# Sequence edits to a minibinder against an acetolactate synthase small subunit

Target, the acetolactate synthase small subunit from Solitalea (possibly one domain of it): MEKLYTISVFTENNIGLLNRLTIIFTRRRINIESLTVSETEKKGISRFTIVVKCTEDMSRKLVQQINKVIEVLIAYAYDADNMIFSEVAIYKVNIEDPAKLTPIINLANEHGARVMYMEPGFTALEKTGTIEDLMSFYDLLKPFGLLEFVHSGRIAIHKQRIPAHELYHAEELTEYEQVLN

Starting design, a 63-residue minibinder: SVTLSLRFSLGPHGASALIRVGRRVEQSIFRDDGSDEEARAALQAFIARAERRYEEAKRERER

The two are predicted to dock like this:
Amino acid sequence: MEKLYTISVFTENNIGLLNRLTIIFTRRRINIESLTVSETEKKGISRFTIVVKCTEDMSRKLVQQINKVIEVLIAYAYDADNMIFSEVAIYKVNIEDPAKLTPIINLANEHGARVMYMEPGFTALEKTGTIEDLMSFYDLLKPFGLLEFVHSGRIAIHKQRIPAHELYHAEELTEYEQVLN
Amino acid sequence: SVTLSLRFSLGPHGASALIRVGRRVEQSIFRDDGSDEEARAALQAFIARAERRYEEAKRERER
Repeated sequence: MEKLYTISVFTENNIGLLNRLTIIFTRRRINIESLTVSETEKKGISRFTIVVKCTEDMSRKLVQQINKVIEVLIAYAYDADNMIFSEVAIYKVNIEDPAKLTPIINLANEHGARVMYMEPGFTALEKTGTIEDLMSFYDLLKPFGLLEFVHSGRIAIHKQRIPAHELYHAEELTEYEQVLN
Repeated sequence: SVTLSLRFSLGPHGASALIRVGRRVEQSIFRDDGSDEEARAALQAFIARAERRYEEAKRERER
């Protein structure tokens, strides 16, 4: 049975790492539903967040392969039950008819969206939530005249604290296990 | 800090990808009439080019 898995990957910064990580997926013909990467607050450390639809067995195999890459400090997978995740969306809504403004603002307040920009003719609303929450709000806005809709990819953190010592341990082990050839 | 985002899919007729580096978005479709290996290779080349732009953007941001 396939479901969405989120794989977090912590790496040292190295040129070509994105290409080598994605080969693990393309070789197996596994689609990447979303991948984001940026530098973490720790100097020289980047974090990838990869969303993939696969079986549990395949998710474990992917994580095992990722952990074999030398620049990878640690990788692990979790499903929705073990993570805290969200996306951000922006909705551009037609308000050329000013009578629509109050109902749109009431709807935004009811659903935890905020007005981020307004001018005669349109307003922009921002909402965070799951993709299901964002699409539900999309459907509520559609009758008013939805002009644009964009959303980010998933961002996620683990429900359990990721101890700094696991990252530090990996670096310490590398230092201790340094093999001179 | 600079962010790279990537989405791709591999289908029976090729591959498609969308990559964002900062504010710049690139999208590509790679068609393959008989073998998926050429589509996969083209996808990896596209990713490699996007990675170079990501690294370049990071260096510019450090200034």

The binder's first strand pairs with the target's strand around Ile32 to Val37, while its helix lies across target residues Gly16 to Thr26 and reaches Glu39. All structures and binding effects are computed predictions, not measurements. Each variant is compared with the parent sequence, the best design up to that point. Edited residues always belong to the binder.

## 1. Leu10 to Tyr and Ile47 to Trp

With Leu10 to Tyr and Ile47 to Trp, predicted binding suffers greatly. In the parent, loop residue Leu10 rests against target Thr26 and Arg29, and helix residue Ile47 against target Leu18 and Thr22. The variant cannot be placed reliably on the target. Either aromatic ring may be too bulky for its site, but the effects cannot be separated. Both edits are dropped.

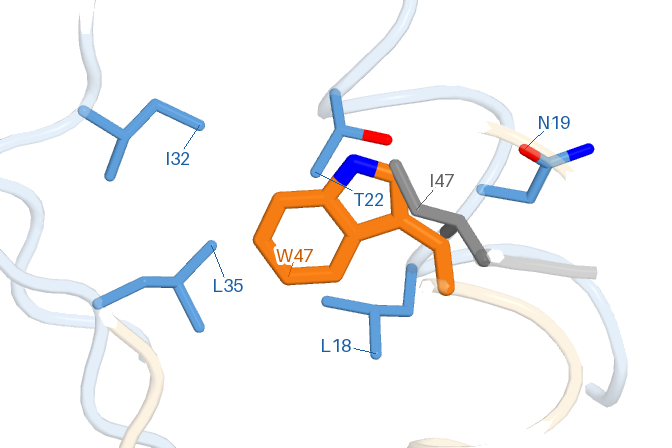
Ile47 to Trp near target Leu18, Thr22 and Leu35, with the old side chain gray, the new one orange and target residues blue. These views use one predicted model apiece and draw its polar contacts as dashes; some don't hold up in repeat predictions, and the text doesn't count them.

## 2. Arg7 to Val

Carrying Arg7 to Val, the binder is predicted to be much weaker than the parent. Arg7, on the first strand, lies against target Glu33, and without it no dependable pose emerges. Valine suits strands, so the loss more plausibly reflects arginine's reach or charge. Arg7 stays.

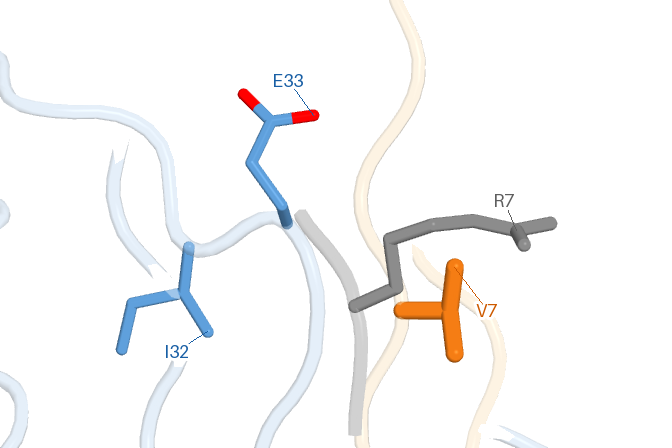
Arg7 to Val near target Ile32 and Glu33, with the variant laid onto the earlier design's pose.

## 3. Asp36 to Ala and Gln44 to Val

Changing Asp36 to Ala and Gln44 to Val seems to do little to predicted binding. Both sit on the helix. Ala36 gives up a salt bridge to target Arg29. Val44 still touches target Ile23 but lacks glutamine's hydrogen bonds to target Asn19, Thr22 and Thr26. Binder Arg40 gains a hydrogen bond to target Thr26, which may partly compensate. The parent is retained.

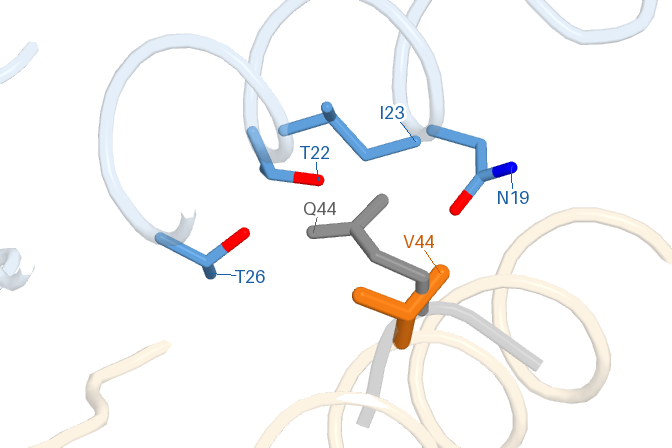
Gln44 to Val beside target Asn19, Thr22, Ile23 and Thr26.

## 4. Gln27 to His

With Gln27 to His, computed binding is essentially unaffected. Neither side chain at this third-strand position makes a lasting contact with the target, consistent with the neutral result. The edit is not adopted.

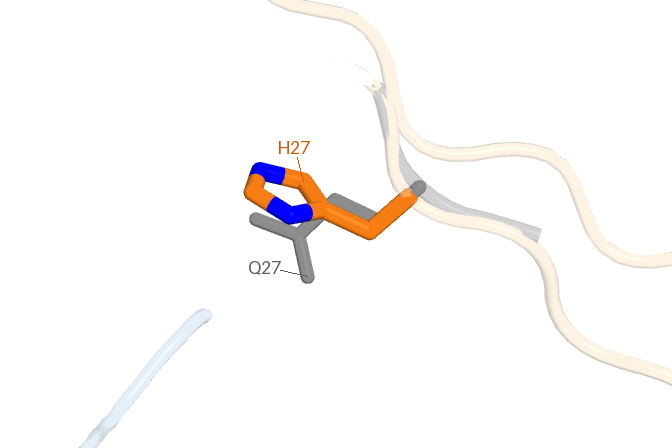
Gln27 to His, with the old binder laid onto the new pose and no target residue close enough to draw.

## 5. Ser5 to Tyr and Ile29 to Leu

Carrying Ser5 to Tyr and Ile29 to Leu, the binder is expected to be stronger than the parent. Ser5, on the first strand, only grazes target Leu35 and Thr36, whereas tyrosine extends to target Ser34 and Gly153. Position 29, on the third strand, has no persistent target contact in either form. The ring's added surface is the likelier cause, though it is not tested alone. This variant becomes the parent sequence.

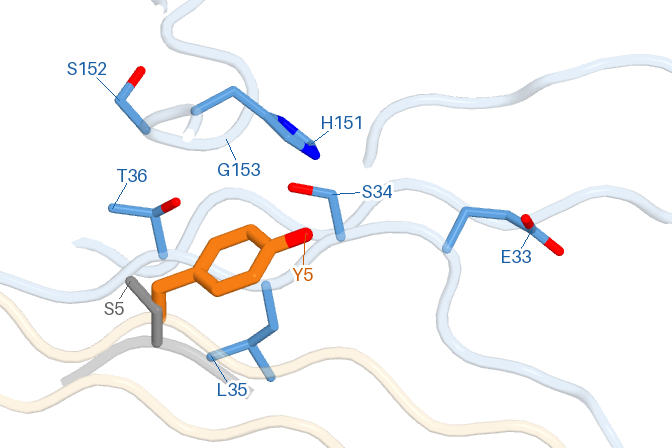
Ser5 to Tyr among target Ser34, Leu35, Thr36 and Gly153.

## 6. Tyr5 to Ser and Arg40 to Gln

Changing Tyr5 to Ser and Arg40 to Gln seems to hurt predicted binding. Ser5 hydrogen bonds to the backbone of target Ser152 but gives up the ring's contacts with target Ser34 and Gly153. On the helix, Gln40 only brushes target Thr26 and Arg27, against which arginine lay. Both shorter side chains probably cover less surface, and either could be responsible. Neither edit is kept.

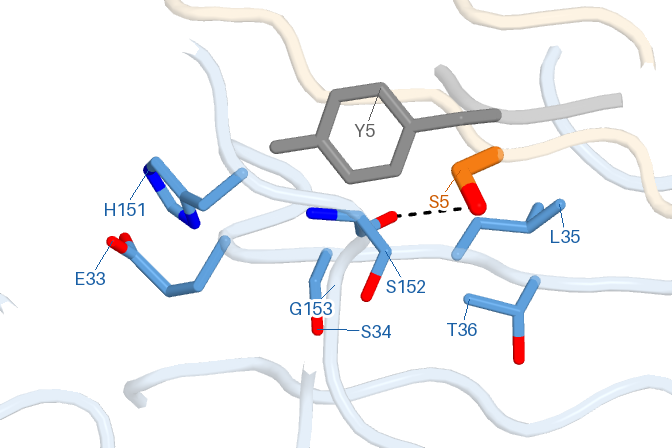
Tyr5 to Ser near target Ser34, Ser152 and Gly153.

## 7. Leu43 to Asn

With Leu43 to Asn, modelled binding suffers severely. Leu43 makes only marginal contact with target Thr26, yet the variant has no reliable pose, so the interface contacts do not explain the loss. Leucine may support the binder's own core, where polar asparagine, a poor helix former, would be disruptive. Leu43 stays.

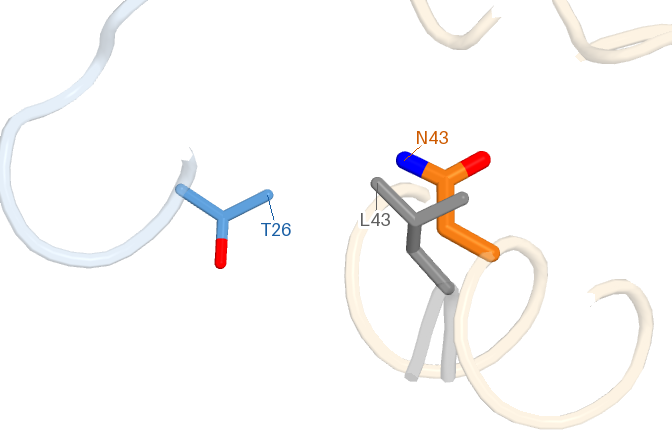
Leu43 to Asn near target Thr26.

## 8. Asp32 to Ser and Lys58 to Arg

Carrying Asp32 to Ser and Lys58 to Arg, the binder is predicted to bind about as well as the parent. Loop position 32 stays clear of the target. On the helix, Arg58 preserves lysine's salt bridge to target Glu39 and also touches target Asn13. Either positive side chain appears to serve. The parent is unchanged.

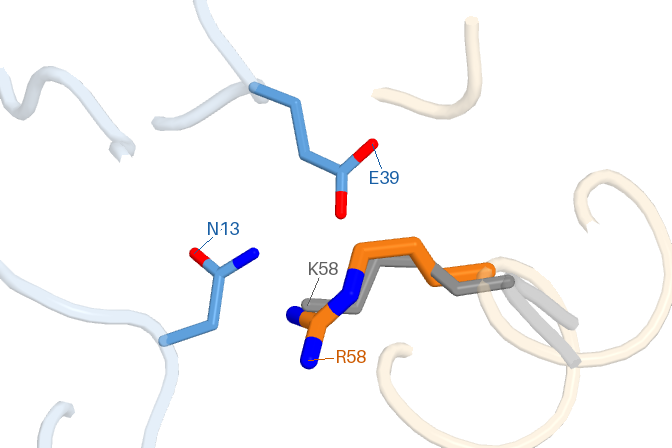
Lys58 to Arg beside target Asn13 and Glu39.

## 9. Gly14 to Ser and Gln27 to His

Changing Gly14 to Ser and Gln27 to His seems to help predicted binding. Neither position, on the second and third strands respectively, holds a consistent target contact before or after, so contacts offer no explanation. His27 alone was neutral in an earlier parent, which hints at Ser14 or the combination, perhaps through a steadier binder sheet. Both edits are carried forward.

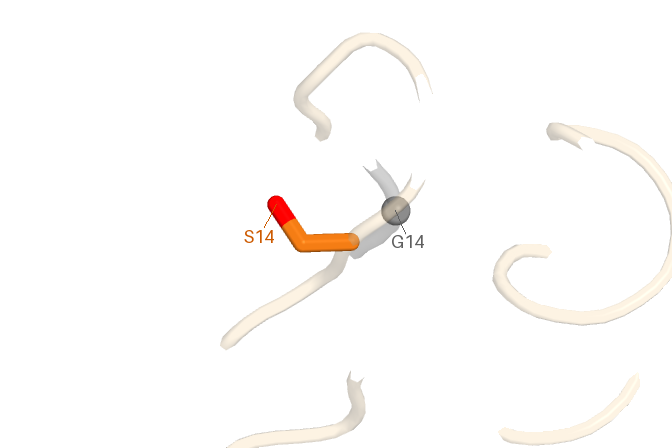
Gly14 to Ser, with no target residue close enough to draw.

## 10. Leu10 to Ser

With Leu10 to Ser, predicted binding improves. The loop loses its contacts with target Thr26 and Arg29, and its backbone hydrogen bond to target Asn31 gives way to a light touch. The pose shifts: binder Thr3 meets target Ser38, binder Leu6 meets target Leu18, and binder Arg7 meets target Ser152, while binder Tyr5 leaves target Ser34 and Gly153. Releasing the loop may let the first strand settle more favorably. This variant is the new parent sequence.

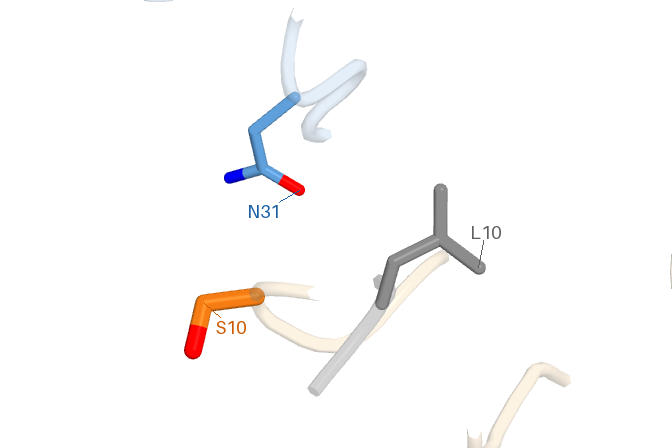
Leu10 to Ser near target Asn31, with the old binder laid onto the new pose.

## 11. Ser10 to Arg and Val25 to Ile

Carrying Ser10 to Arg and Val25 to Ile, the binder is expected to be little different from the parent. Arg10 has no lasting target contact, suggesting that this position no longer needs to be small or to touch the target. In the present pose, third-strand Val25 rests on target Ile90 and Met116, and isoleucine keeps both hydrophobic contacts. Neither edit is adopted.

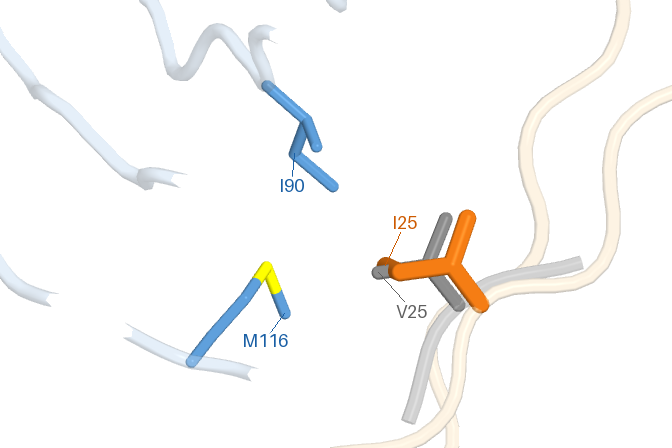
Val25 to Ile against target Ile90 and Met116.

## 12. His27 to Val and Glu51 to Ile

Changing His27 to Val and Glu51 to Ile seems to hurt predicted binding badly. In this parent, His27 hydrogen bonds to target Glu148 and touches target Val150. Helix residue Glu51 hydrogen bonds to the target backbone from Gly16 to Asn19, at the start of a helix, where exposed amide groups favor a carboxylate. Neither nonpolar replacement can make such bonds, and no trustworthy pose results. Losing the helix cap is a plausible cause, although it is not isolated. Both edits are discarded.

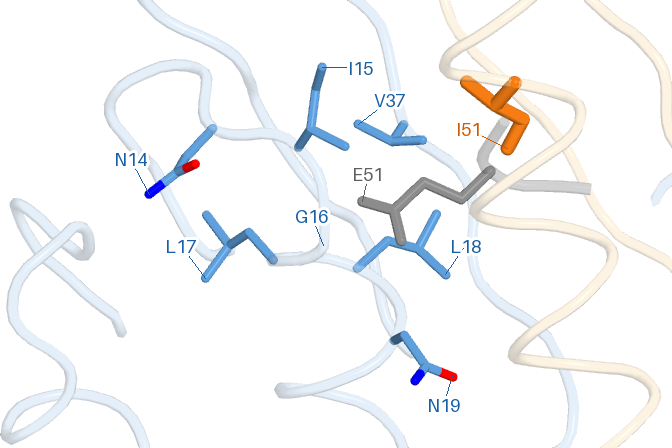
Glu51 to Ile near target Gly16, Leu17, Leu18 and Asn19, with the variant laid onto the earlier design's pose.

## 13. Leu6 to Lys and Arg7 to Ile

With Leu6 to Lys and Arg7 to Ile, computed binding suffers heavily. In the parent, Leu6 pairs through its backbone with target Leu35 and nestles against target Leu18 and Leu35. Arg7 now hydrogen bonds to the backbone of target His151 and touches target Ser152. The variant finds no convincing placement. Lysine would put a charge against hydrophobic side chains, and isoleucine cannot supply arginine's hydrogen bond, so either edit might suffice. The parent stands.

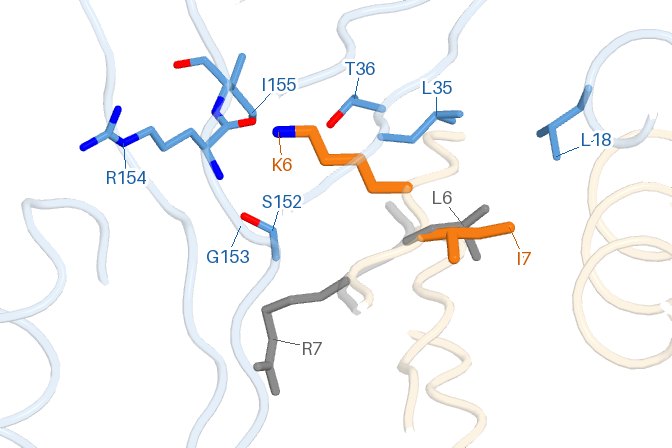
Leu6 to Lys and Arg7 to Ile near target Leu18, Leu35 and Ser152, with the variant laid onto the earlier design's pose.

## 14. Tyr5 to Glu and Lys58 to Thr

Carrying Tyr5 to Glu and Lys58 to Thr, the binder is predicted to be far weaker than the parent. Tyr5 covers target Thr36, Ser152 and Ile155, whereas glutamate merely skims target Leu35 and Thr36. Thr58, short and uncharged, forfeits the salt bridge to target Glu39. Binder Leu18 also loses contact with target Val150. These losses may all contribute, and neither edit is kept.

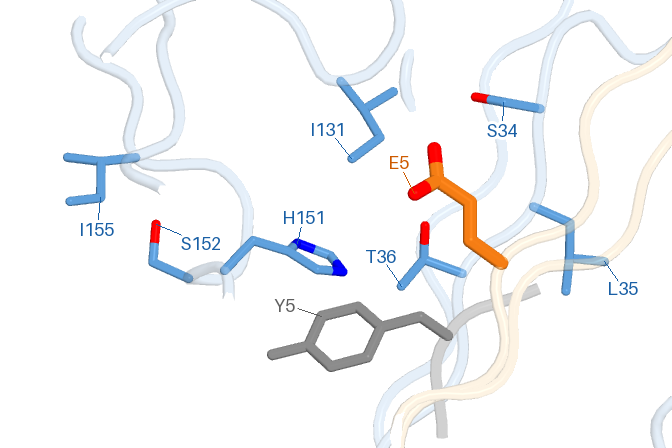
Tyr5 to Glu near target Leu35, Thr36, Ser152 and Ile155.

## 15. Phe8 to Asp

The Phe8 to Asp change seems to hurt predicted binding substantially. First-strand Phe8 lies on target Ile32 and pairs with the backbone of target Glu33. Aspartate contacts target Asn31 instead, and binder Thr3, Leu6 and Arg7 each lose a contact. A small, charged side chain probably cannot replace the ring as a hydrophobic anchor for the strand. Phe8 stays.

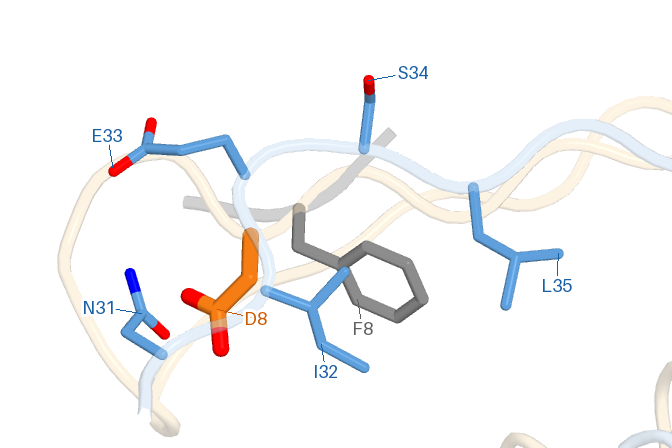
Phe8 to Asp near target Asn31, Ile32 and Glu33.

## 16. Arg7 to Ala

With Arg7 to Ala, modelled binding suffers sharply. Alanine lacks the length and donor groups that arginine uses at target His151 and Ser152, and the pose becomes unreliable. Valine gave a similar result in the starting design, so the cause appears to be the absence of arginine more than the shape of its replacement. The edit is dropped.

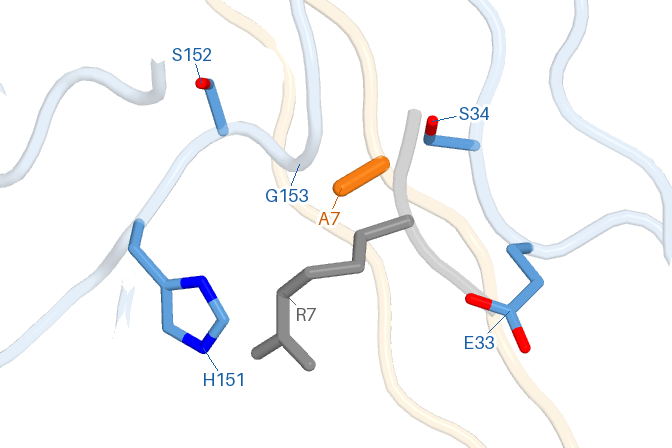
Arg7 to Ala near target His151 and Ser152, with the variant laid onto the earlier design's pose.

## 17. Leu6 to Ile and Arg20 to Lys

Carrying Leu6 to Ile and Arg20 to Lys, the binder is expected to match the parent closely. Ile6 keeps the backbone pairing with target Leu35 but loses leucine's side-chain contacts, while binder Phe8 gains one with target Ser34. On the second strand, Lys20 preserves the salt bridge to target Glu126 and remains near the like charge of target Arg114. Both edits conserve the chemistry, which may explain their tolerance. The parent is retained.

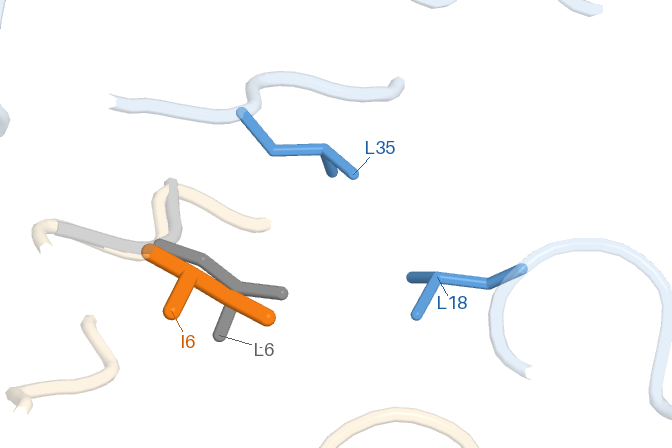
Leu6 to Ile beside target Leu18 and Leu35.

## The final design and what the target favors

The best design overall is variant 10: SVTLYLRFSSGPHSASALIRVGRRVEHSLFRDDGSDEEARAALQAFIARAERRYEEAKRERER

It carries Ser5 to Tyr, Leu10 to Ser, Gly14 to Ser, Gln27 to His and Ile29 to Leu. It is predicted to bind far better than the starting design, with a confidently modelled interface.

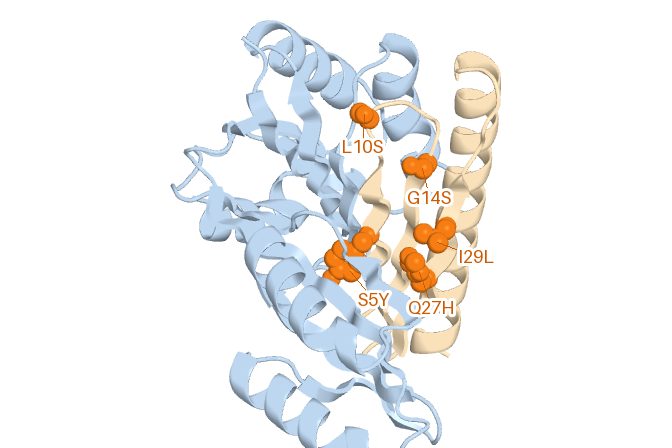
The final complex, with the target pale blue, the binder pale orange and side chains that differ from the start as orange spheres.

The predictions favor a first strand paired with target Glu33 to Val37. Along it, single edits support Arg7, which reaches target His151, and Phe8, which covers target Ile32. Paired edits suggest an aromatic ring at binder position 5 and an aliphatic side chain at position 6. Loop position 10 does better with serine than leucine and appears to accept arginine.

On the binder's helix, the models favor hydrophobic Leu43 and, on evidence from paired edits, a carboxylate at position 51 to cap the target helix and lysine or arginine at position 58 opposite target Glu39. The polar contacts of binder Asp36 and Gln44 appear dispensable in the starting design.

The binder's other strands meet a second patch, with a positive charge at position 20 facing target Glu126, valine or isoleucine at position 25 on target Ile90 and Met116, and His27 bonding to target Glu148.

The predictions argue most clearly against small nonpolar residues at binder position 7, aspartate at 8 and asparagine at 43. With less certainty, they disfavor glutamate at 5, lysine at 6, added aromatic bulk at 10 and 47 together, and removal of the polar groups at 27 and 51 or the charge at 58.